# Shaping a minibinder for a Methanobacterium HIT domain-containing protein

The target, a HIT domain-containing protein from Methanobacterium: MDCSYCKKLEKYDFGDFIMETTHWIIFLAPQQSNIGTCVVALNRHESDLSGLTREEWLDFGELVREMEETLKKCFDVTLFNWGSLMNASYLKETPDPHVHWHLIPRYDHAVEFEGLVFEDIYFGTMKPRPFRGLPDDVRREIINFIKANHPR

The starting minibinder, 93 residues long: GKTFEERVIDLFIEQGFEDDHYSPLVAKVLIKKLRELKKEAKNEEDKEILKEYGEVILETAKNRVKYRKKNKKTVEEEKEVIKLAEEFIKELE

This is the structural model for those sequences.
Amino acid sequence: MDCSYCKKLEKYDFGDFIMETTHWIIFLAPQQSNIGTCVVALNRHESDLSGLTREEWLDFGELVREMEETLKKCFDVTLFNWGSLMNASYLKETPDPHVHWHLIPRYDHAVEFEGLVFEDIYFGTMKPRPFRGLPDDVRREIINFIKANHPR
Amino acid sequence: GKTFEERVIDLFIEQGFEDDHYSPLVAKVLIKKLRELKKEAKNEEDKEILKEYGEVILETAKNRVKYRKKNKKTVEEEKEVIKLAEEFIKELE
Repeated sequence: MDCSYCKKLEKYDFGDFIMETTHWIIFLAPQQSNIGTCVVALNRHESDLSGLTREEWLDFGELVREMEETLKKCFDVTLFNWGSLMNASYLKETPDPHVHWHLIPRYDHAVEFEGLVFEDIYFGTMKPRPFRGLPDDVRREIINFIKANHPR
Repeated sequence: GKTFEERVIDLFIEQGFEDDHYSPLVAKVLIKKLRELKKEAKNEEDKEILKEYGEVILETAKNRVKYRKKNKKTVEEEKEVIKLAEEFIKELE
């Protein structure tokens, strides 16, 4: 991790650092059943979305546009689901929720990357899929590919 | 109304299973909720649905053990989830 807030966020297990904007940090999520799944975390501690500033919301809007364009270019994404779910923080003895978004690309076709095949077999549904973690070198290549295609 | 499978899917969504919250704590809560829903299972199809989704939890925990070991992280909680999921699945046979 080479960002100023990433060390503080390690306890949330958001994944591997990709890049940051003025107010947000983008991670490649540990779960890669859908290639390119990311976590987008606020770069200051805030427990609720209602606590975001106007500038943070505007920055998020630009981030959404750029990331969706990037992931479409990288992987031919069919559609994107976004969610902000912090329930799991309250399963811990001392809850400390931190604002973040899940960015979940969905695919109506198979994607091949680095010799691996990714199929969204439940496309069109919300059926849960098992965890799929990728090797370090594959995760690094996904990150490099995303960064190479991002407009910033 | 919702089908039995749609109710099971709703439990996973509500707990954030797919939003990178594959924590053992979430998995344990889901197993408990699936056991509660088992009381409402009316036929073999409902039981097969519960088995399918119990197997998603089991496979997830097993895959997380592999992933965490390669990254030199502890796996004791994931092993507990494996045990609990296997017990739940066996109850449906």

The site consists largely of loops. The binder's first and third helices meet the target stretch from Met126 to Gly133, while its second helix rests against target Leu91. The loop between binder helices 1 and 2 reaches toward target Leu85 and the strand residue His102.

Every statement about binding here comes from a prediction of the interface, so structures and outcomes alike are computed, not measured. Each variant is built from and compared with the reference, the best design so far.

## The binder loop and its flanking helices

What does D19L+V56D do to the starting design?

Binder Asp19 touches target Leu85 and makes a backbone hydrogen bond to His102, while Val56 in helix 3 lies against target Pro128 and Pro130. Predicted affinity is far lower, and the starting design remains the reference. No reliable pose emerges. Burying a charge against prolines is plausibly costly, but either replacement could be responsible.

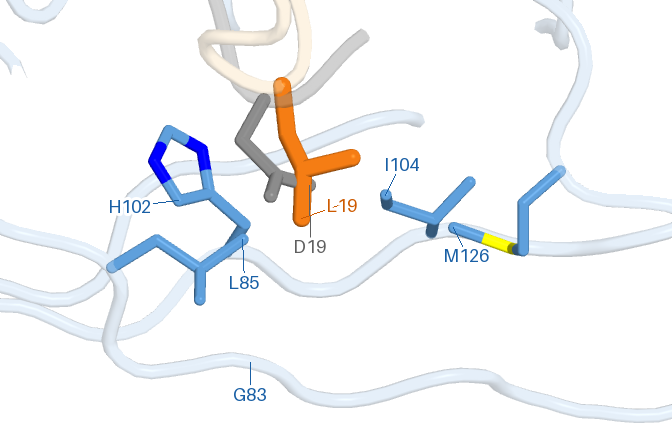
D19L, with the old side chain in gray, the new one in orange, and target residues including Leu85, His102 and Met126 in blue. In every panel, a dashed line is a polar contact in that particular model; some don't hold up in repeat predictions, and the text doesn't count them.

How does L25A+V26L+V56P fare?

Leu25 and Val26 in binder helix 2 both meet target Leu91, and binder Val56 covers the proline pair. This variant has much lower predicted affinity. Ala25 still reaches Leu91, Leu26 only grazes it, and Pro56 keeps Pro128 but loses Pro130. Proline lacks a backbone amide hydrogen, so it may also disturb helix 3.

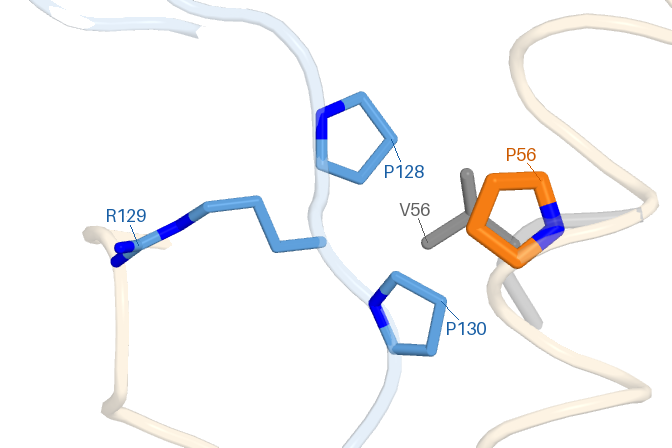
V56P beside target Pro128, Arg129 and Pro130.

What follows from H21V+T60N?

In the binder loop, His21 hydrogen-bonds to the target's Leu85 backbone and touches Ala88. Thr60, in helix 3, rests on target Phe131 and bonds to its backbone. Predicted affinity falls sharply. Val21 has no lasting contact, whereas Asn60 keeps both Phe131 interactions and meets Pro130, which binder Val56 loses. The lost loop contacts or the altered helix packing could explain the drop.

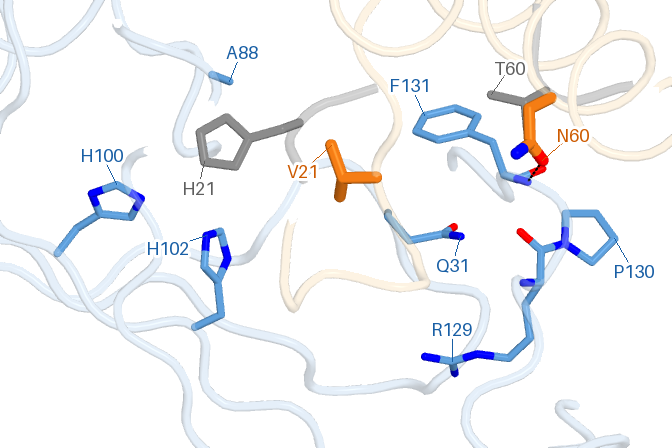
T60N and H21V, with target Ala88, His102, Pro130 and Phe131.

What happens with E18F+Y67F?

Binder Glu18, in the loop, touches target Pro128 and holds Arg129 through a salt bridge and a hydrogen bond to its backbone. Tyr67 in helix 3 sits among target Pro30, Phe131, Gly133 and Arg139. Predicted affinity is higher, and this variant becomes the reference.

Phe18 lies against target Leu85 and Met126, Phe67 keeps the tyrosine's neighbors, and binder Tyr53 gains contact with target Lys127. Covering a nonpolar patch may be worth more than the salt bridge, although neither replacement is tested alone.

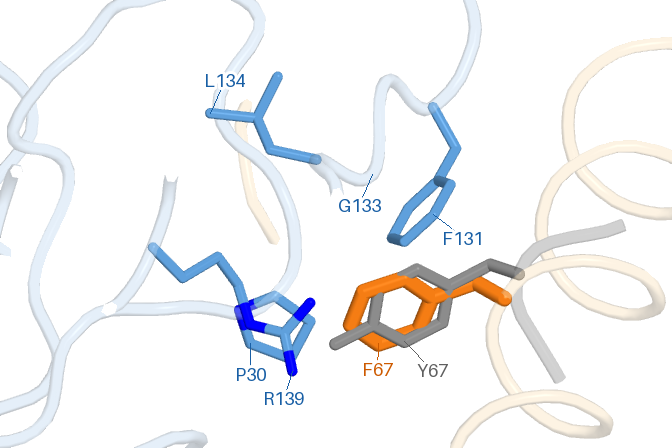
Y67F among target Pro30, Phe131, Gly133 and Arg139.

## Helix 3 against target Phe131

What is the effect of Y53Q+T60W?

Binder Tyr53 leans on target Lys127 and Pro128, and binder Thr60 bonds to the Phe131 backbone. The pair gives far lower predicted affinity and is dropped. The variant cannot be placed with confidence. Tryptophan may be too bulky so close to the target backbone, and glutamine gives up an aromatic surface.

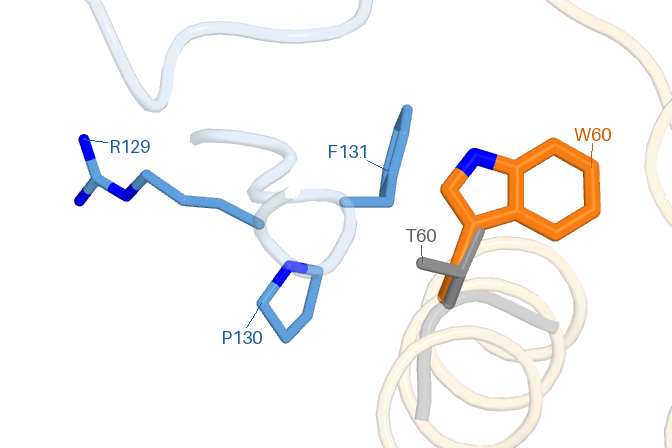
T60W laid onto the earlier design's pose, near target Arg129, Pro130 and Phe131.

And Y22Q+T60L?

Tyr22 in the binder loop touches target Gln31 and Phe131, hydrogen-bonding to Gln31 and the Arg129 backbone. Binder Thr60 also engages Phe131. Predicted affinity is again much lower, with no dependable pose to inspect. Leucine has no hydroxyl to offer, and glutamine may not reach the tyrosine's partners.

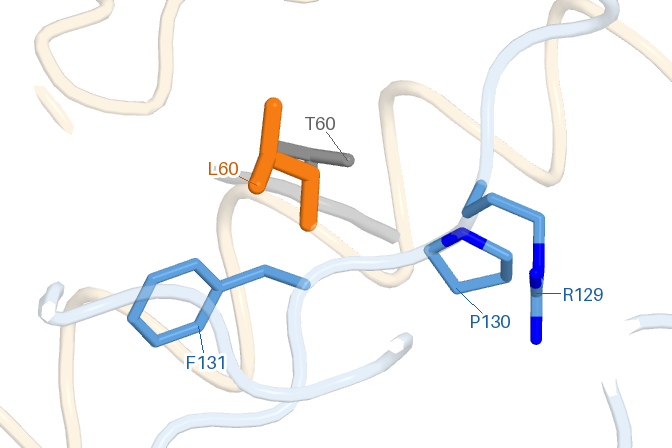
T60L next to target Arg129, Pro130 and Phe131.

Where does Q15S+T60E lead?

Gln15 in binder helix 1 only brushes target Asn87, while binder Thr60 fits closely against Phe131. Predicted affinity ends up far below the reference's. The pose is uncertain, but since Gln15 makes so little contact, suspicion falls on placing a carboxylate against the target's backbone and aromatic ring.

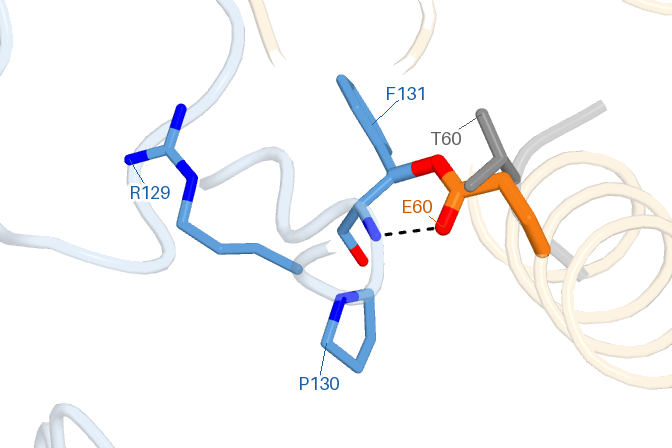
T60E with target Arg129, Pro130 and Phe131.

## The loop and the aromatic residues of helix 3

How does H21E+K70N+E93N compare?

Binder His21 touches target Ala88 in this reference, while Lys70 in helix 3 and the terminal Glu93 have no steady partner. The result is a large fall in predicted affinity. Glu21 skims target Ala88 and His102. Binder Phe67 trades target Pro30, Phe131 and Arg139 for Leu134, and binder Arg68 takes over Pro30 and Phe131. Displacing the ring may be the cost, though which replacement causes it is unclear.

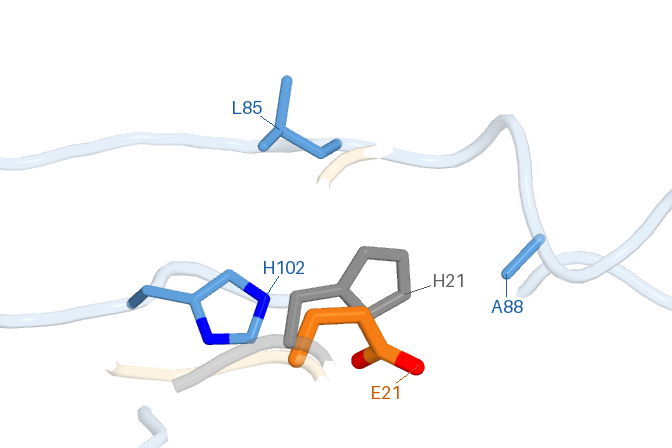
H21E near target Leu85, Ala88 and His102.

What comes of E52R+Y53I+F67Y?

Along binder helix 3, Glu52 forms a salt bridge with target Lys127, Tyr53 covers Lys127 and Pro128, and Phe67 occupies the patch around target Pro30. Predicted affinity is much lower. Arg52 finds no stable partner and Ile53 keeps only Pro128, while Tyr67 retains the ring's contacts. This suggests that the loss arises around Lys127, where a like charge replaces an opposite one.

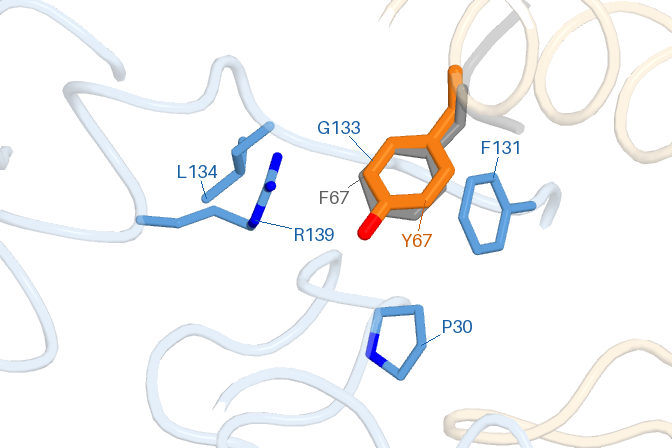
F67Y among target Pro30, Phe131, Gly133 and Arg139.

What does D20E+Y53L+F67V change?

Binder Asp20 meets target Thr37, His102 and Ile104, with a hydrogen bond to His102. The binder rings at 53 and 67 cover the Lys127 and Pro30 patches, respectively. Predicted affinity drops steeply. Glu20 adds target Ala29 but loses the hydrogen bond, Leu53 holds only Pro128, and Val67 only Phe131. Nearby polar links to target Asp13 and Arg139 also disappear. The aliphatic side chains probably cannot span what the rings cover.

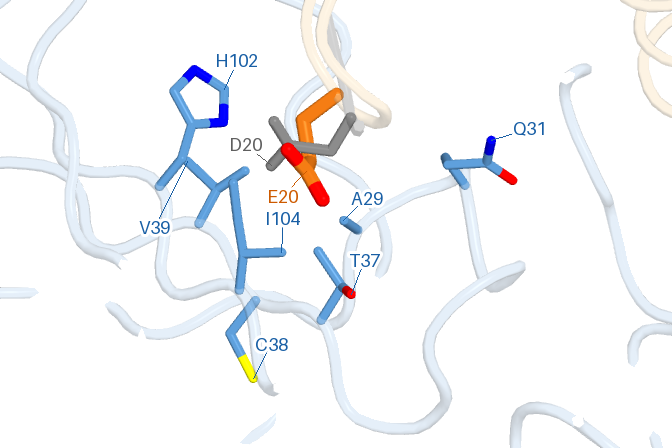
D20E beside target Ala29, Thr37, His102 and Ile104.

## Along the target loop from Lys127 to Phe131

What about E5R+T60V?

Glu5 in binder helix 1 pairs with target Lys127, and binder Thr60 bonds to the Phe131 backbone. This variant's predicted affinity is far lower, and no trustworthy pose results. Arginine may repel Lys127, while valine mimics threonine's shape without its hydroxyl. The two effects cannot be separated.

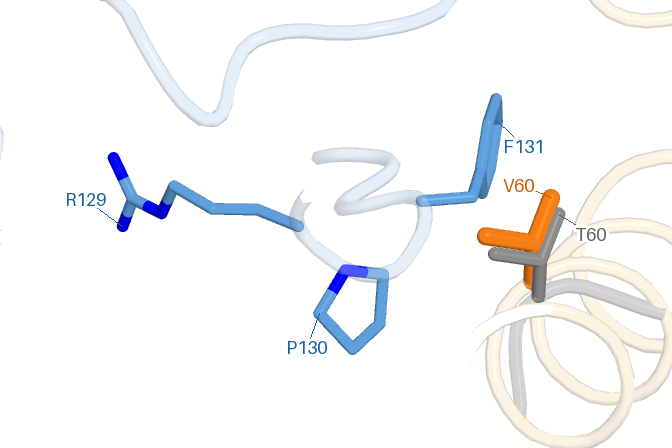
T60V laid onto the earlier design's pose, beside target Arg129, Pro130 and Phe131.

How does the design respond to Y53V+F67D?

Binder Tyr53 covers target Lys127 and Pro128, and binder Phe67 spans Pro30, Phe131, Gly133 and Arg139. A large loss of predicted affinity follows. Val53 scarcely reaches Pro128, Asp67 retains only Phe131, and binder Asn71 loses its hydrogen bond to Arg139. Aspartate forms no salt bridge with that arginine, suggesting that this position favors broad packing over charge.

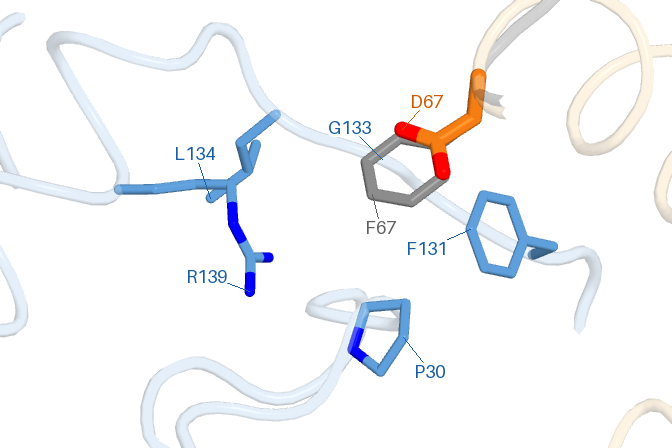
F67D with target Pro30, Phe131 and Arg139.

What results from L25G+E52Y+N63A?

Binder Leu25 touches target Leu91 and Lys92. In helix 3, Glu52 pairs with target Lys127, and Asn63 rests on Phe131 and bonds to its backbone. Predicted affinity is much lower, so the reference stands.

Tyr52 lies along Lys127 and hydrogen-bonds to target Tyr122 and the Pro128 backbone, but Gly25 hardly meets Leu91 and Ala63 keeps only its packing. New contacts apparently fail to repay the losses, and glycine may also loosen helix 2.

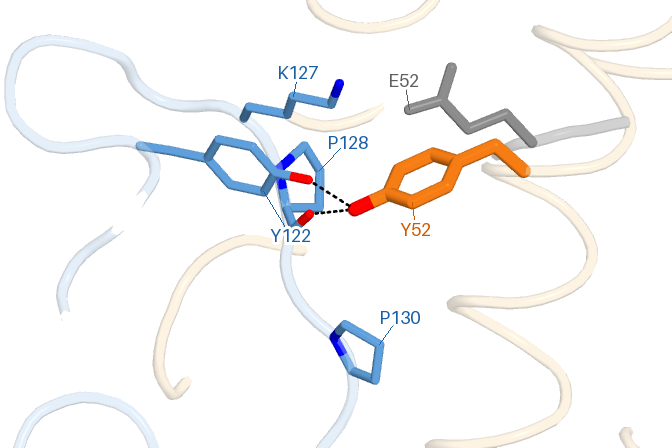
E52Y near target Tyr122, Lys127 and Pro128.

## The binder loop and helix 2

What does H21E+K32P+K47L do?

Binder His21 touches target Ala88, while Lys32 in helix 2 and Lys47 in helix 3 make no sustained target contact. Predicted affinity is higher, making this variant the reference. Glu21 just grazes target Phe14, and neither Pro32 nor Leu47 engages the target, so these contacts do not explain the gain. Because H21E also appears in a much poorer variant, the accompanying replacements seem to matter, perhaps by altering how the loop sits.

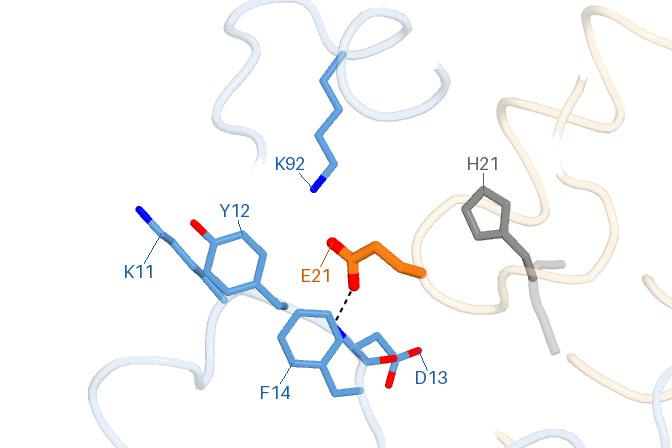
H21E, with the old binder laid onto the new pose, near target Asp13, Phe14 and Lys92.

How does D19E+L25F turn out?

Binder Asp19 hydrogen-bonds to target His100 and His102, and binder Leu25 meets Leu91 and Lys92. Predicted affinity is lower, and neither replacement is kept. Phe25 has the same partners as leucine. Glu19 leaves the histidines for target Ile104 and Met126, a hydrogen bond to Asn81 and a salt bridge with Arg106. The shorter aspartate may suit the histidine site better, though the bulk of Phe25 could also contribute.

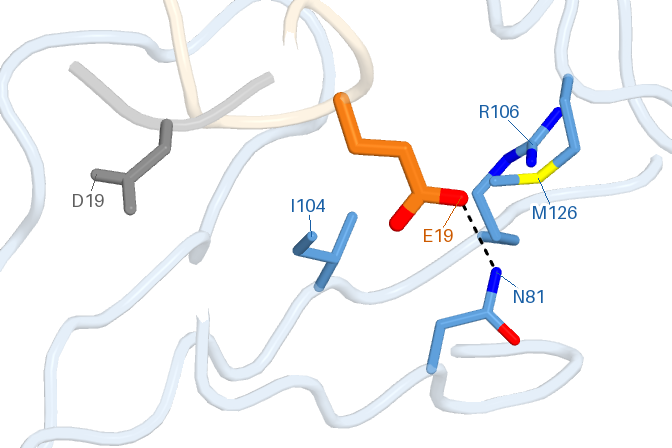
D19E, with the old binder laid onto the new pose, among target Asn81, Ile104, Arg106 and Met126.

## The whole interface

The best design carries E18F+H21E+K32P+K47L+Y67F: GKTFEERVIDLFIEQGFFDDEYSPLVAKVLIPKLRELKKEAKNEEDLEILKEYGEVILETAKNRVKFRKKNKKTVEEEKEVIKLAEEFIKELE

Its predicted affinity is far higher than the starting design's, and its interface is modelled with confidence. The binder loop has changed partners: Asp20 now meets target Pro30, Gln31 and Phe131, and Tyr22 meets target Ala88, Ser89 and Lys92.

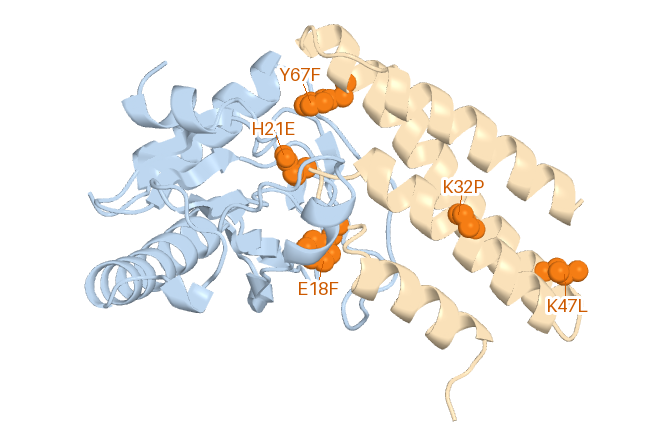
The final complex, with the target in pale blue, the binder in pale orange, and side chains that differ from the start as orange spheres.

What does this target want from a binder?

The predictions favor close coverage of the target loop from Met126 to Gly133. On the binder, that means acidic Glu5 and Glu52 flanking target Lys127, aromatic rings at 53 and 67, and nonpolar Val56 against the prolines. Compact, polar Thr60 and Asn63 supply hydrogen bonds to the target's Phe131 backbone. Elsewhere, the favored design sets Phe18 against target Leu85, Asp19 at target His100 and His102, and Leu25 against target Leu91.

The predictions disfavor positive charge at binder positions 5 and 52, smaller nonaromatic residues at 53 and 67, aspartate or proline at 56, and a trimmed side chain at 25. Every variant that replaces Thr60 has far lower predicted affinity. Since all replacements come in groups, these preferences are inferences from combinations.